Mutating a nanobody against ribonuclease U2

The target is ribonuclease U2 from Tilletia, possibly a single domain of it: MQIYATSIAVLGLVSTAFAASGVPSSTNCNGRTYTSDDISTAIDAAVQDKASGHLVDDYPHMYYVEPSEGITLSCSGSGPYYEFPLVKNGPYYSTKSNYVSPGPDRVIYTGNGIFCADVTHIGSGSSTFGQCDDAGSSSGGGYYYKRQADH

The starting binder is a nanobody, numbered sequentially along its chain: QVQLVETGGGLVQAGGSLRLSCAASGNNFKSFEFGWYRQAPGKQRELVAAITRNGQAAYADSVQGRFTISRDNAKNAVYLQMNSLTPEDTAVYFCNAERARRRGSGSAKDYWGQGTQVTVSS

Predicted structure:
């Protein structure tokens, strides 16, 4: 806890002012597998895009908890929450001149970058989410991967 | 559509306090969720505090316990009370509004003010 003024001189390290936290080691959204790096990349980009005022295809935007969907949020607190597309080899990016579909999968997070849930569009309604199957730790691939293979 | 105007910035000594106001003009103030962001020179803009339409608030770790966001639906205003200020709080502070919307309805729309300068001298 030394001098604040001297730490500012190392701007390269200050670029870590935000980093996603609470991210699972992986998730599976209806057969699409994402790594912790994919999830972290999405959250980091989402926080930046919102803070800069440069939304990507109307993302990120606030996520509304719908109790009937049964989504469990791993983050503490009561919101506000946000959603951003979860894609492989992200972050999600799209422009009017080069449209890219956001796909069905989303990461839910708090405005300061805490992970809350991975969700996917399911069911009969286009706006309905179900929860993706998150892995708990780096060793948590056994049963989770086996169940996906049974599909 | 909403327009946002921030006021209350200025120069203050470390340890001091300031109260920022964000006046929102336009219809349906109650349907918006608001945030305060700040941007220091050479840095990216960051979230400071956010408040839902129902009055629930969240804060960046760096300001937790020192800053308080509030809203007054009768006056169409959002406030940021900033206590125990340090030079690291020096920044332009921006008000942000996002219309609360049901899932699957309409496009998301963000509104931003022009910002108000806060300078904390040591």
């Amino acid at each position: 806890m030394q001098i604040y003024a001297t730490s500012i001189a190392v701007l390269g390290l200050v670029s870590t002012a935000f980093a996603a936290s609470g991210v699972p080691s992986s998730t599976n959204c209806n057969g699409r597998t994402y790594t912790s790096d994919d999830i972290s990349t999405a959250i980091d980009a989402a926080v930046q895009d919102k803070a800069s005022g440069h939304l990507v295809d109307d993302y990120p935007h606030m996520y509304y908890v719908e109790p009937s969907e049964g989504i469990t949020l791993s983050c503490s607190g009561s919101g506000p929450y946000y959603e951003f597309p979860l894609v492989k080899n992200g972050p999600y990016y799209s422009t009017k001149s080069n449209y890219v579909s956001p796909g069905p999968d989303r990461v839910i997070y708090t405005g300061n970058g805490i992970f809350c849930a991975d969700v996917t569009h399911i069911g009969s309604g286009s706006s309905t989410f179900g929860q993706c199957d998150d892995a708990g730790s780096s060793s948590g691939g056994g049963y989770y991967y086996k169940r996906q293979a049974d599909h | 559509q909403v327009q946002l105007v921030e006021t209350g910035g200025g120069l203050v000594q470390a340890g001091g306090s300031l109260r920022l106001s964000c006046a929102a003009s336009g219809n349906n103030f109650k349907s918006f969720e608001f945030g305060w962001y700040r941007q220091a020179p050479g840095k990216q803009r960051e979230l400071v505090a956010a408040i839902t339409r129902n009055g629930q608030a969240a804060y960046a770790d760096s300001v937790q316990g020192r800053f308080t966001i509030s809203r007054d639906n009768a006056k169409n205003a959002v406030y940021l009370q900033m206590n125990s200020l340090t030079p690291e709080d020096t920044a332009v502070y921006f008000c942000n509004a996002e219309r609360a919307r049901r899932r699957g309805s309409g496009s998301a729309k963000d509104y931003w003010g022009q910002g108000t300068q806060v300078t904390v001298s040591s």

All structures and effects on binding described here come from computational prediction, not from experiment.

Problem. In the binder's CDR3, R101 packs against and hydrogen-bonds to target H61, while R103 forms a salt bridge with target E69 and rests on F129. What happens with R101->A and R103->E?

Solution. The variant scores far below the starting design, which remains our reference, the best design so far. No reliable binding pose emerges. Alanine probably cannot reach H61 and glutamate may repel E69, but the two effects cannot be separated.

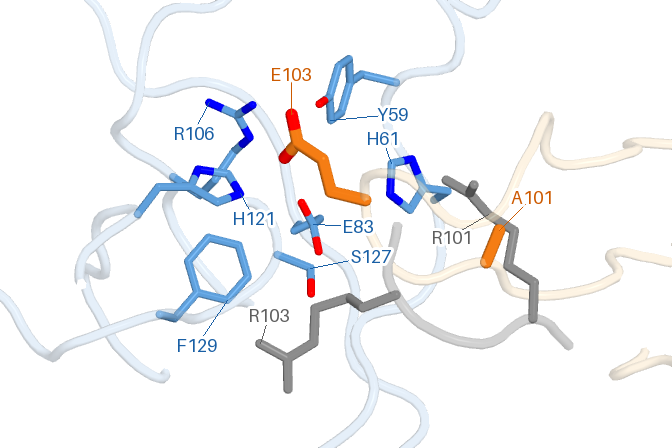
R101->A and R103->E overlaid on the reference pose near target H61 and F129, with old side chains gray, new ones orange and target residues blue. Each close-up shows one of several predicted models, with close polar atoms joined by dashes; only those that persist from model to model count as bonds in the text.

Problem. In CDR2, T52 lies against target P80 and R53 against target Y64. How do T52->N and R53->I fare together?

Solution. They score below the reference and are dropped. The binder's placement becomes uncertain, so there are no trustworthy contacts to explain the decline.

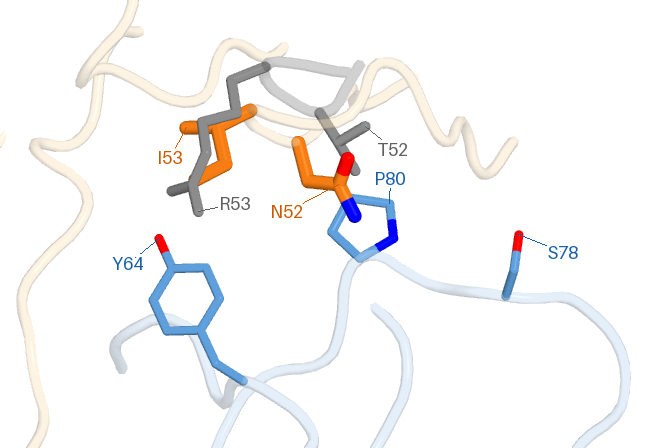
T52->N and R53->I beside target Y64, S78 and P80.

Problem. In CDR3, S107 hydrogen-bonds to target D58, and D110 pairs with the charge of target K50 while touching L55. What follows from S107->F and D110->G?

Solution. This variant lands far below the reference, without a dependable pose. Neither new residue has a polar side chain, so losing either polar link could be responsible, as could the added bulk or flexibility.

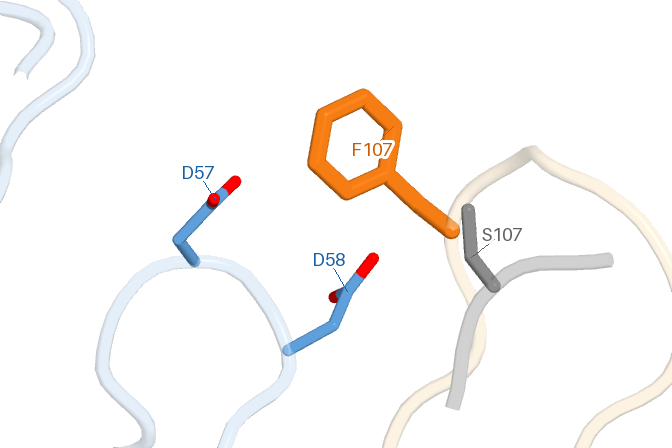
S107->F overlaid on the reference pose near target D57 and D58.

Problem. Back in CDR2, T52 sits on target P80, and Q56 only grazes target S78. Where do T52->D and Q56->N leave the design?

Solution. It scores above the reference and replaces it. D52 keeps the P80 contact and N56 settles against S78, although binder A50 loses its packing on P80. The shorter amide may fit this target loop better, but neither mutation is tested alone.

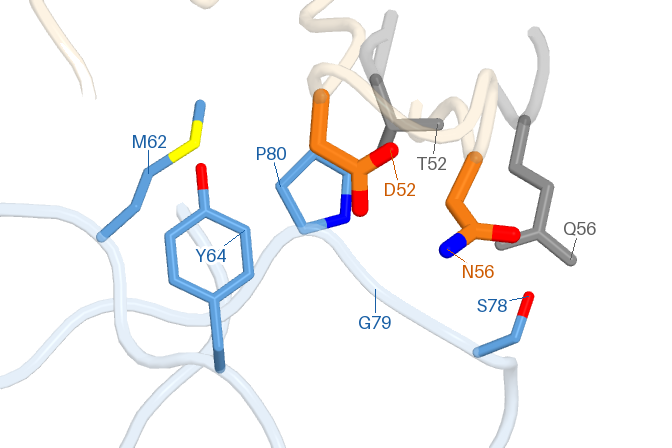
T52->D and Q56->N with target M62, Y64 and S78 to P80.

Problem. E33 in CDR1 contacts target M62 and Y64, hydrogen-bonding to the latter. What does E33->N do?

Solution. The variant scores above the reference, and N33 is carried forward. It retains the M62 packing and the Y64 hydrogen bond, while binder R103 gains a bond to the backbone of target S127. A small neutral group is plausibly easier than a charged one to bury beside methionine.

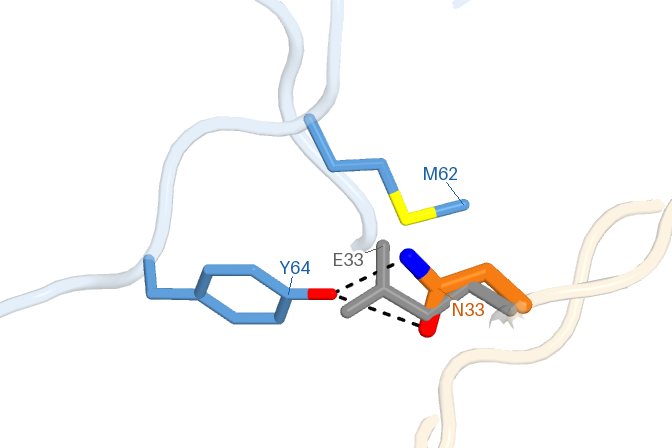
E33->N next to target M62 and Y64.

Problem. In this reference, CDR2 residue N56 skims target S78, G79 and P80, and A57 skims G79 and P80. What about N56->D with A57->P?

Solution. The pair scores below the reference and is not kept. Both positions stay in marginal contact. Elsewhere, binder A100 and S107 gain contacts, but R103 loses its bond to target S127 and W112 leaves target A51. Proline may strain the backbone, though the contacts give no clear cause.

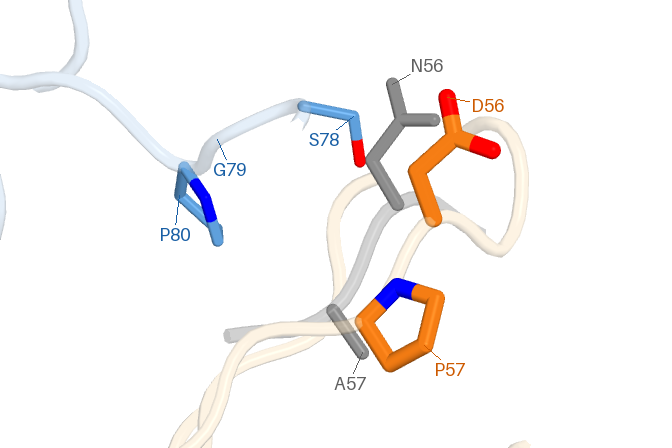
N56->D and A57->P along target S78, G79 and P80.

Problem. Binder D110 still has its salt bridge to target K50 and its packing against L55. How does D110->H alone compare?

Solution. It falls far below the reference, and the complex is no longer predicted with confidence. Histidine removes the negative charge and adds a bulky ring, and either change could disturb the fit around K50.

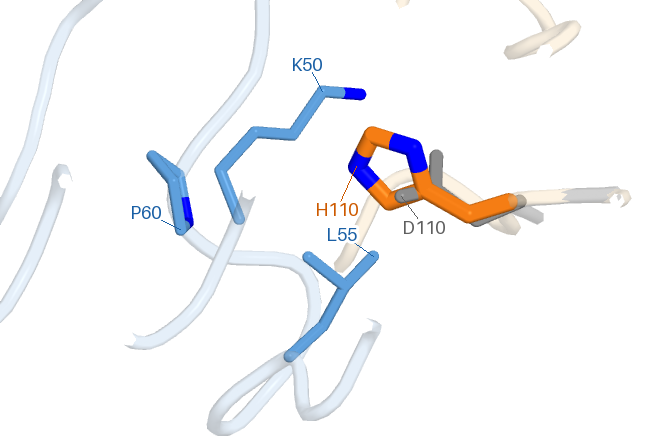
D110->H overlaid on the reference pose near target K50, L55 and P60.

Problem. Binder D52 brushes target M62 and P80. E98 in CDR3 forms a salt bridge with target K50, touches H61 and bonds to the M62 backbone. Binder R103 engages target Y64, E69, S127 and F129. What comes of D52->N, E98->D and R103->K?

Solution. The result is far below the reference, with a shifted pose. N52 rests on P80, D98 keeps only the salt bridge, and K103 merely grazes target G125. These similar-looking residues may not be interchangeable: aspartate has less reach than glutamate, and lysine lacks arginine's flat, hydrogen-bonding head.

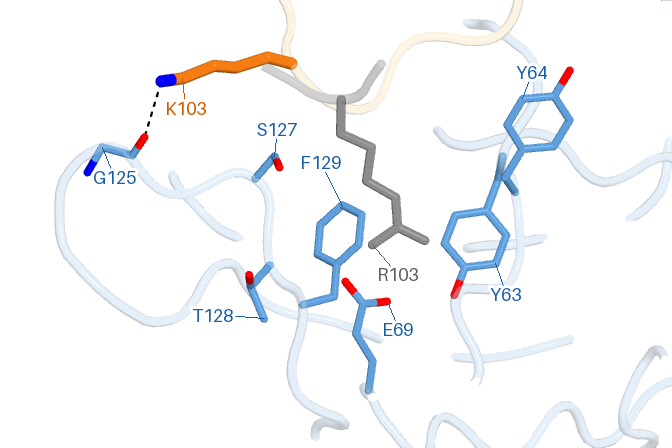
R103->K among target Y64, E69, G125, S127 and F129.

Problem. Binder D52 lightly contacts target M62 and P80, N96 in CDR3 just reaches target K50, and D110 holds target K50 and L55. What is the effect of D52->Y, N96->W and D110->Q?

Solution. The variant scores far below the reference. Yet Y52 spreads over target M62, Y64 and P80, W96 covers K50 and M62, and Q110 hydrogen-bonds to K50. The pose shifts, and binder N33, Y37 and L47 lose earlier contacts. The larger side chains may win their contacts by displacing the binder.

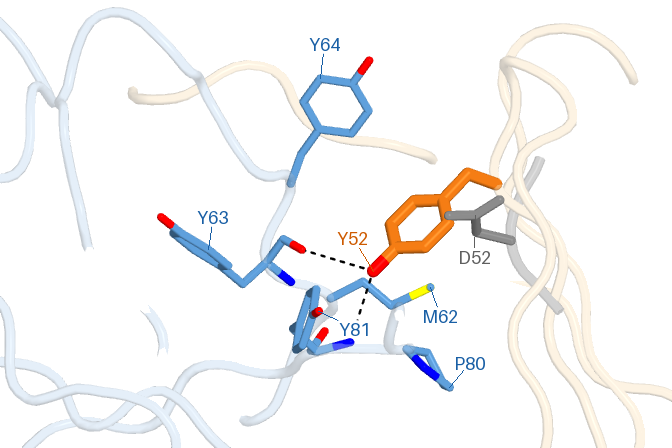
D52->Y with target M62, Y63, Y64, P80 and Y81.

Problem. A58 in CDR2 lies at the edge of target G79 and P80, N96 grazes target K50, and E98 engages target K50, H61 and M62. How do A58->H, N96->W and E98->L turn out?

Solution. They score far below the reference and yield no credible pose. Losing the acid beside K50 is a plausible cause, though the new rings could also crowd the interface.

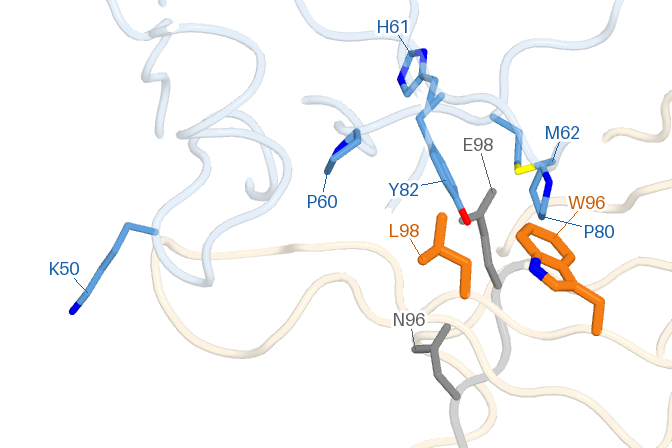
E98->L and N96->W near target K50, H61, M62 and Y82.

Problem. Binder E98 makes its polar links to target K50 and the M62 backbone. What if E98->L is the only mutation?

Solution. This too scores far below the reference, with the placement unresolved, so the leucine is damaging by itself. It resembles glutamate in size but cannot pair with lysine or accept a side-chain hydrogen bond, which suggests that this site needs polar chemistry.

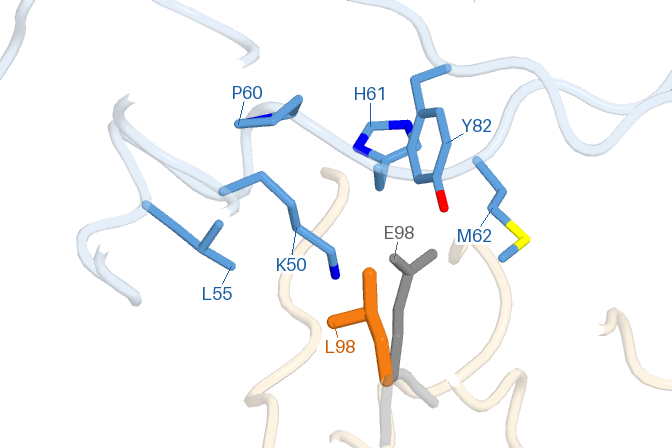
E98->L overlaid on the reference pose near target K50, H61, M62 and Y82.

Problem. R99 in CDR3 has no consistent partner on the target, whereas D110 is salt-bridged to target K50 and leans on L55. What should we expect from R99->G with D110->N?

Solution. The variant scores above the reference and takes its place. N110 hydrogen-bonds to K50, so a charge at 110 is dispensable here. Binder L47 gains target N112 and N56 bonds to the target S78 backbone, while losses include the bond from binder N33 to target Y64. Glycine may relax the loop, and removing opposite charges together preserves net charge, but the credit cannot be divided.

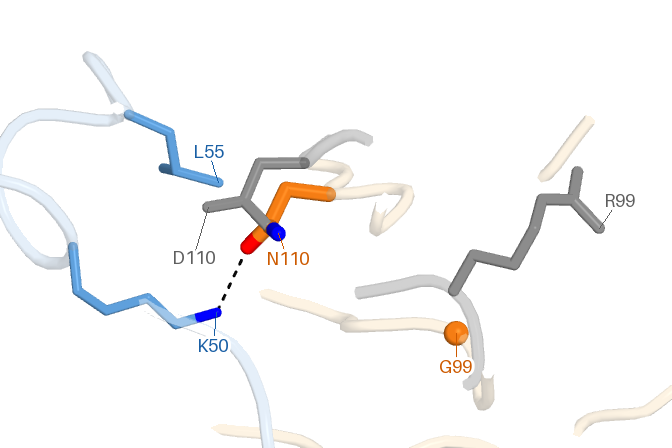
R99->G and D110->N with target K50 and L55.

Problem. Binder A50 now touches target P80, N56 lies along target S78 and G79, and A108 in CDR3 hardly reaches target D58 and H61. How does the design respond to A50->M, N56->Y and A108->S?

Solution. It scores above the reference, and all three mutations are kept. M50 extends to target K50, P80, Y82 and G111. Y56 packs along S78 and G79 without the earlier backbone bond, and S108 hydrogen-bonds to D58 as binder S107 lets go. Binder E98 trades its bond to target M62 for one to Y82. Methionine may fill spare space and serine may suit the acid, though no mutation is isolated.

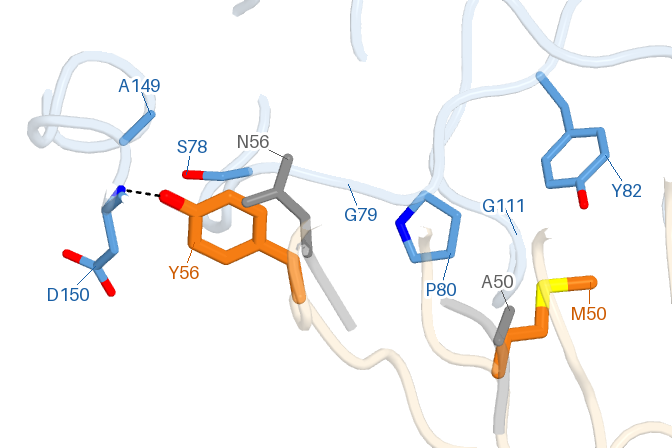
A50->M and N56->Y near target S78, G79, P80, Y82 and G111.

Problem. In the new reference, binder N96 hydrogen-bonds to target K50. What does N96->E bring?

Solution. It scores far below the reference. E96 does form a salt bridge with K50, but binder Y37 and M50 lose their packing on that lysine, and S108 loses a bond to target D58. Another acid near binder E98 may pull K50 out of a favorable arrangement.

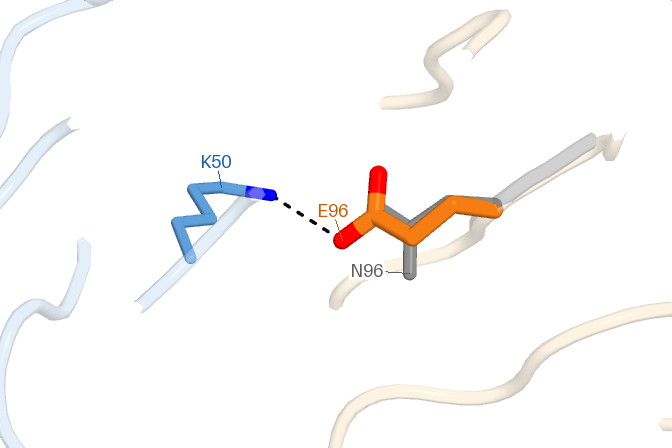
N96->E beside target K50.

Problem. In CDR2, D52 rests on target P80, and the backbone of Y59 hydrogen-bonds to target N112. Where do D52->G and Y59->R lead?

Solution. The variant ends up far below the reference, in a different pose. G52 only skims target Y64, and R59 only skims P80. The old residues probably help to seat CDR2, though their separate roles are unknown.

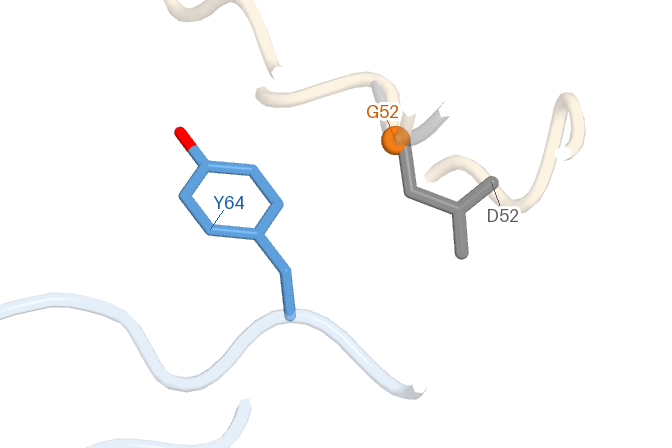
D52->G near target Y64, with the old binder overlaid on the new pose.

Problem. Binder N33 lies against target M62, which binder G99 touches faintly. What happens with N33->E and G99->Y?

Solution. Together they score far below the reference. Their own contacts hardly change, but binder M50, E98 and S108 lose links to target K50, Y82 and D58, respectively. Glutamate was already the less favored residue at 33, and tyrosine may prevent a loop shape that glycine allows.

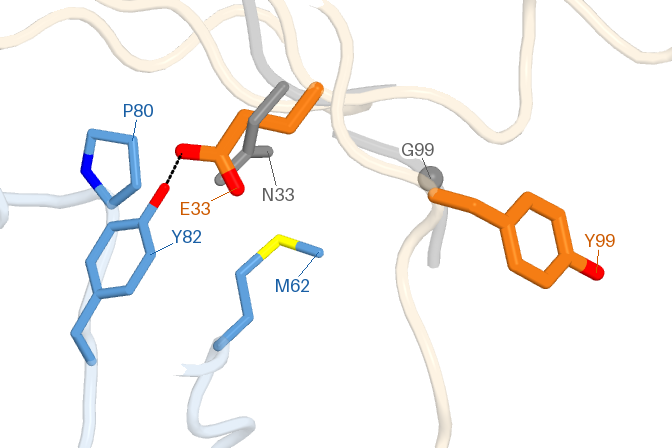
N33->E and G99->Y with target M62, P80 and Y82.

Problem. Binder R101 now forms a salt bridge with target D58 and bonds to H61. Binder R103 pairs with target E69, bonds to the Y64 backbone and touches E66, S127 and F129. How do R101->F and R103->I compare?

Solution. They come in far below the reference, and no pose can be trusted. Hydrophobic side chains could still pack, but presumably cannot replace the arginines' pairing with these acids.

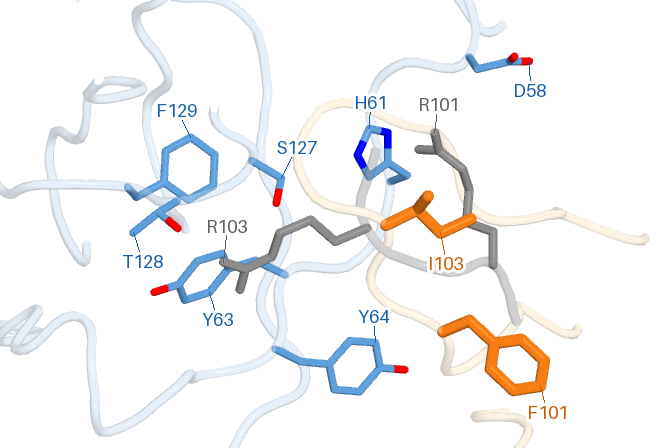
R101->F and R103->I near target D58, H61, Y64, S127 and F129.

Problem. Binder A58 sits against target P80 and N112, while R103 spans the target patch around E69 and F129. What results from A58->Q with R103->V?

Solution. The variant scores far below the reference, which stands. Q58 hydrogen-bonds to the backbone of target G79, P80, G111 and N112, but V103 makes no lasting contact, and binder N33, Y37 and M50 lose packing. The missing arginine probably outweighs anything glutamine adds.

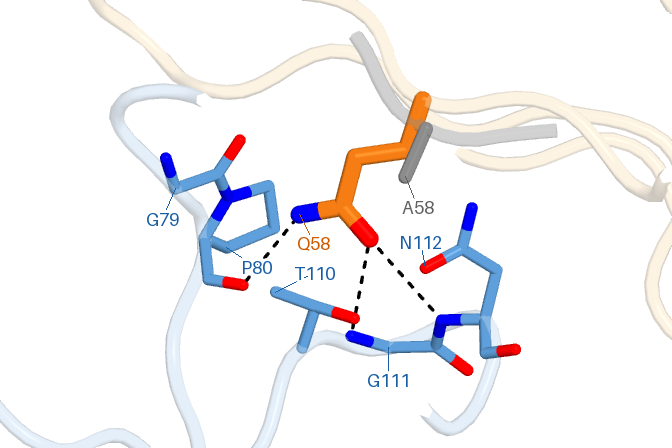
A58->Q among target G79, P80, T110, G111 and N112.

The best design overall carries E33->N, A50->M, T52->D, Q56->Y, R99->G, A108->S and D110->N. It scores far above the start, and its interface is predicted with confidence.

Its sequence is: QVQLVETGGGLVQAGGSLRLSCAASGNNFKSFNFGWYRQAPGKQRELVAMIDRNGYAAYADSVQGRFTISRDNAKNAVYLQMNSLTPEDTAVYFCNAEGARRRGSGSSKNYWGQGTQVTVSS

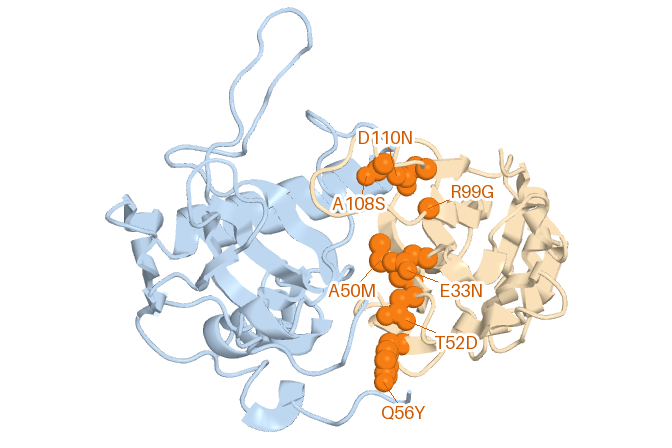
The final complex, with the target pale blue, the binder pale orange and side chains that differ from the start as orange spheres.

What does this target want from a binder? The predictions favor a polar CDR3 matched to the target's charges. Glutamate at binder position 98 pairs with target K50, supported by neutral asparagines at 96 and 110. Arginine at 101 meets target D58 and H61, and arginine at 103 meets target E69 and F129. Every variant replacing either arginine scores far lower, although none changes just one position.

Around this core, the predictions favor a small neutral amide at binder position 33 beside target M62. They also favor binder M50, D52 and Y56 against the target stretch from S78 to Y82, serine at 108 facing target D58, and glycine at 99, though these arrive only in combinations.

They disfavor leucine at binder position 98, histidine at 110, an extra acid at 96, and combinations that move the pose. A new salt bridge or a broader contact appears to help predicted binding only when the core of the interface stays in place.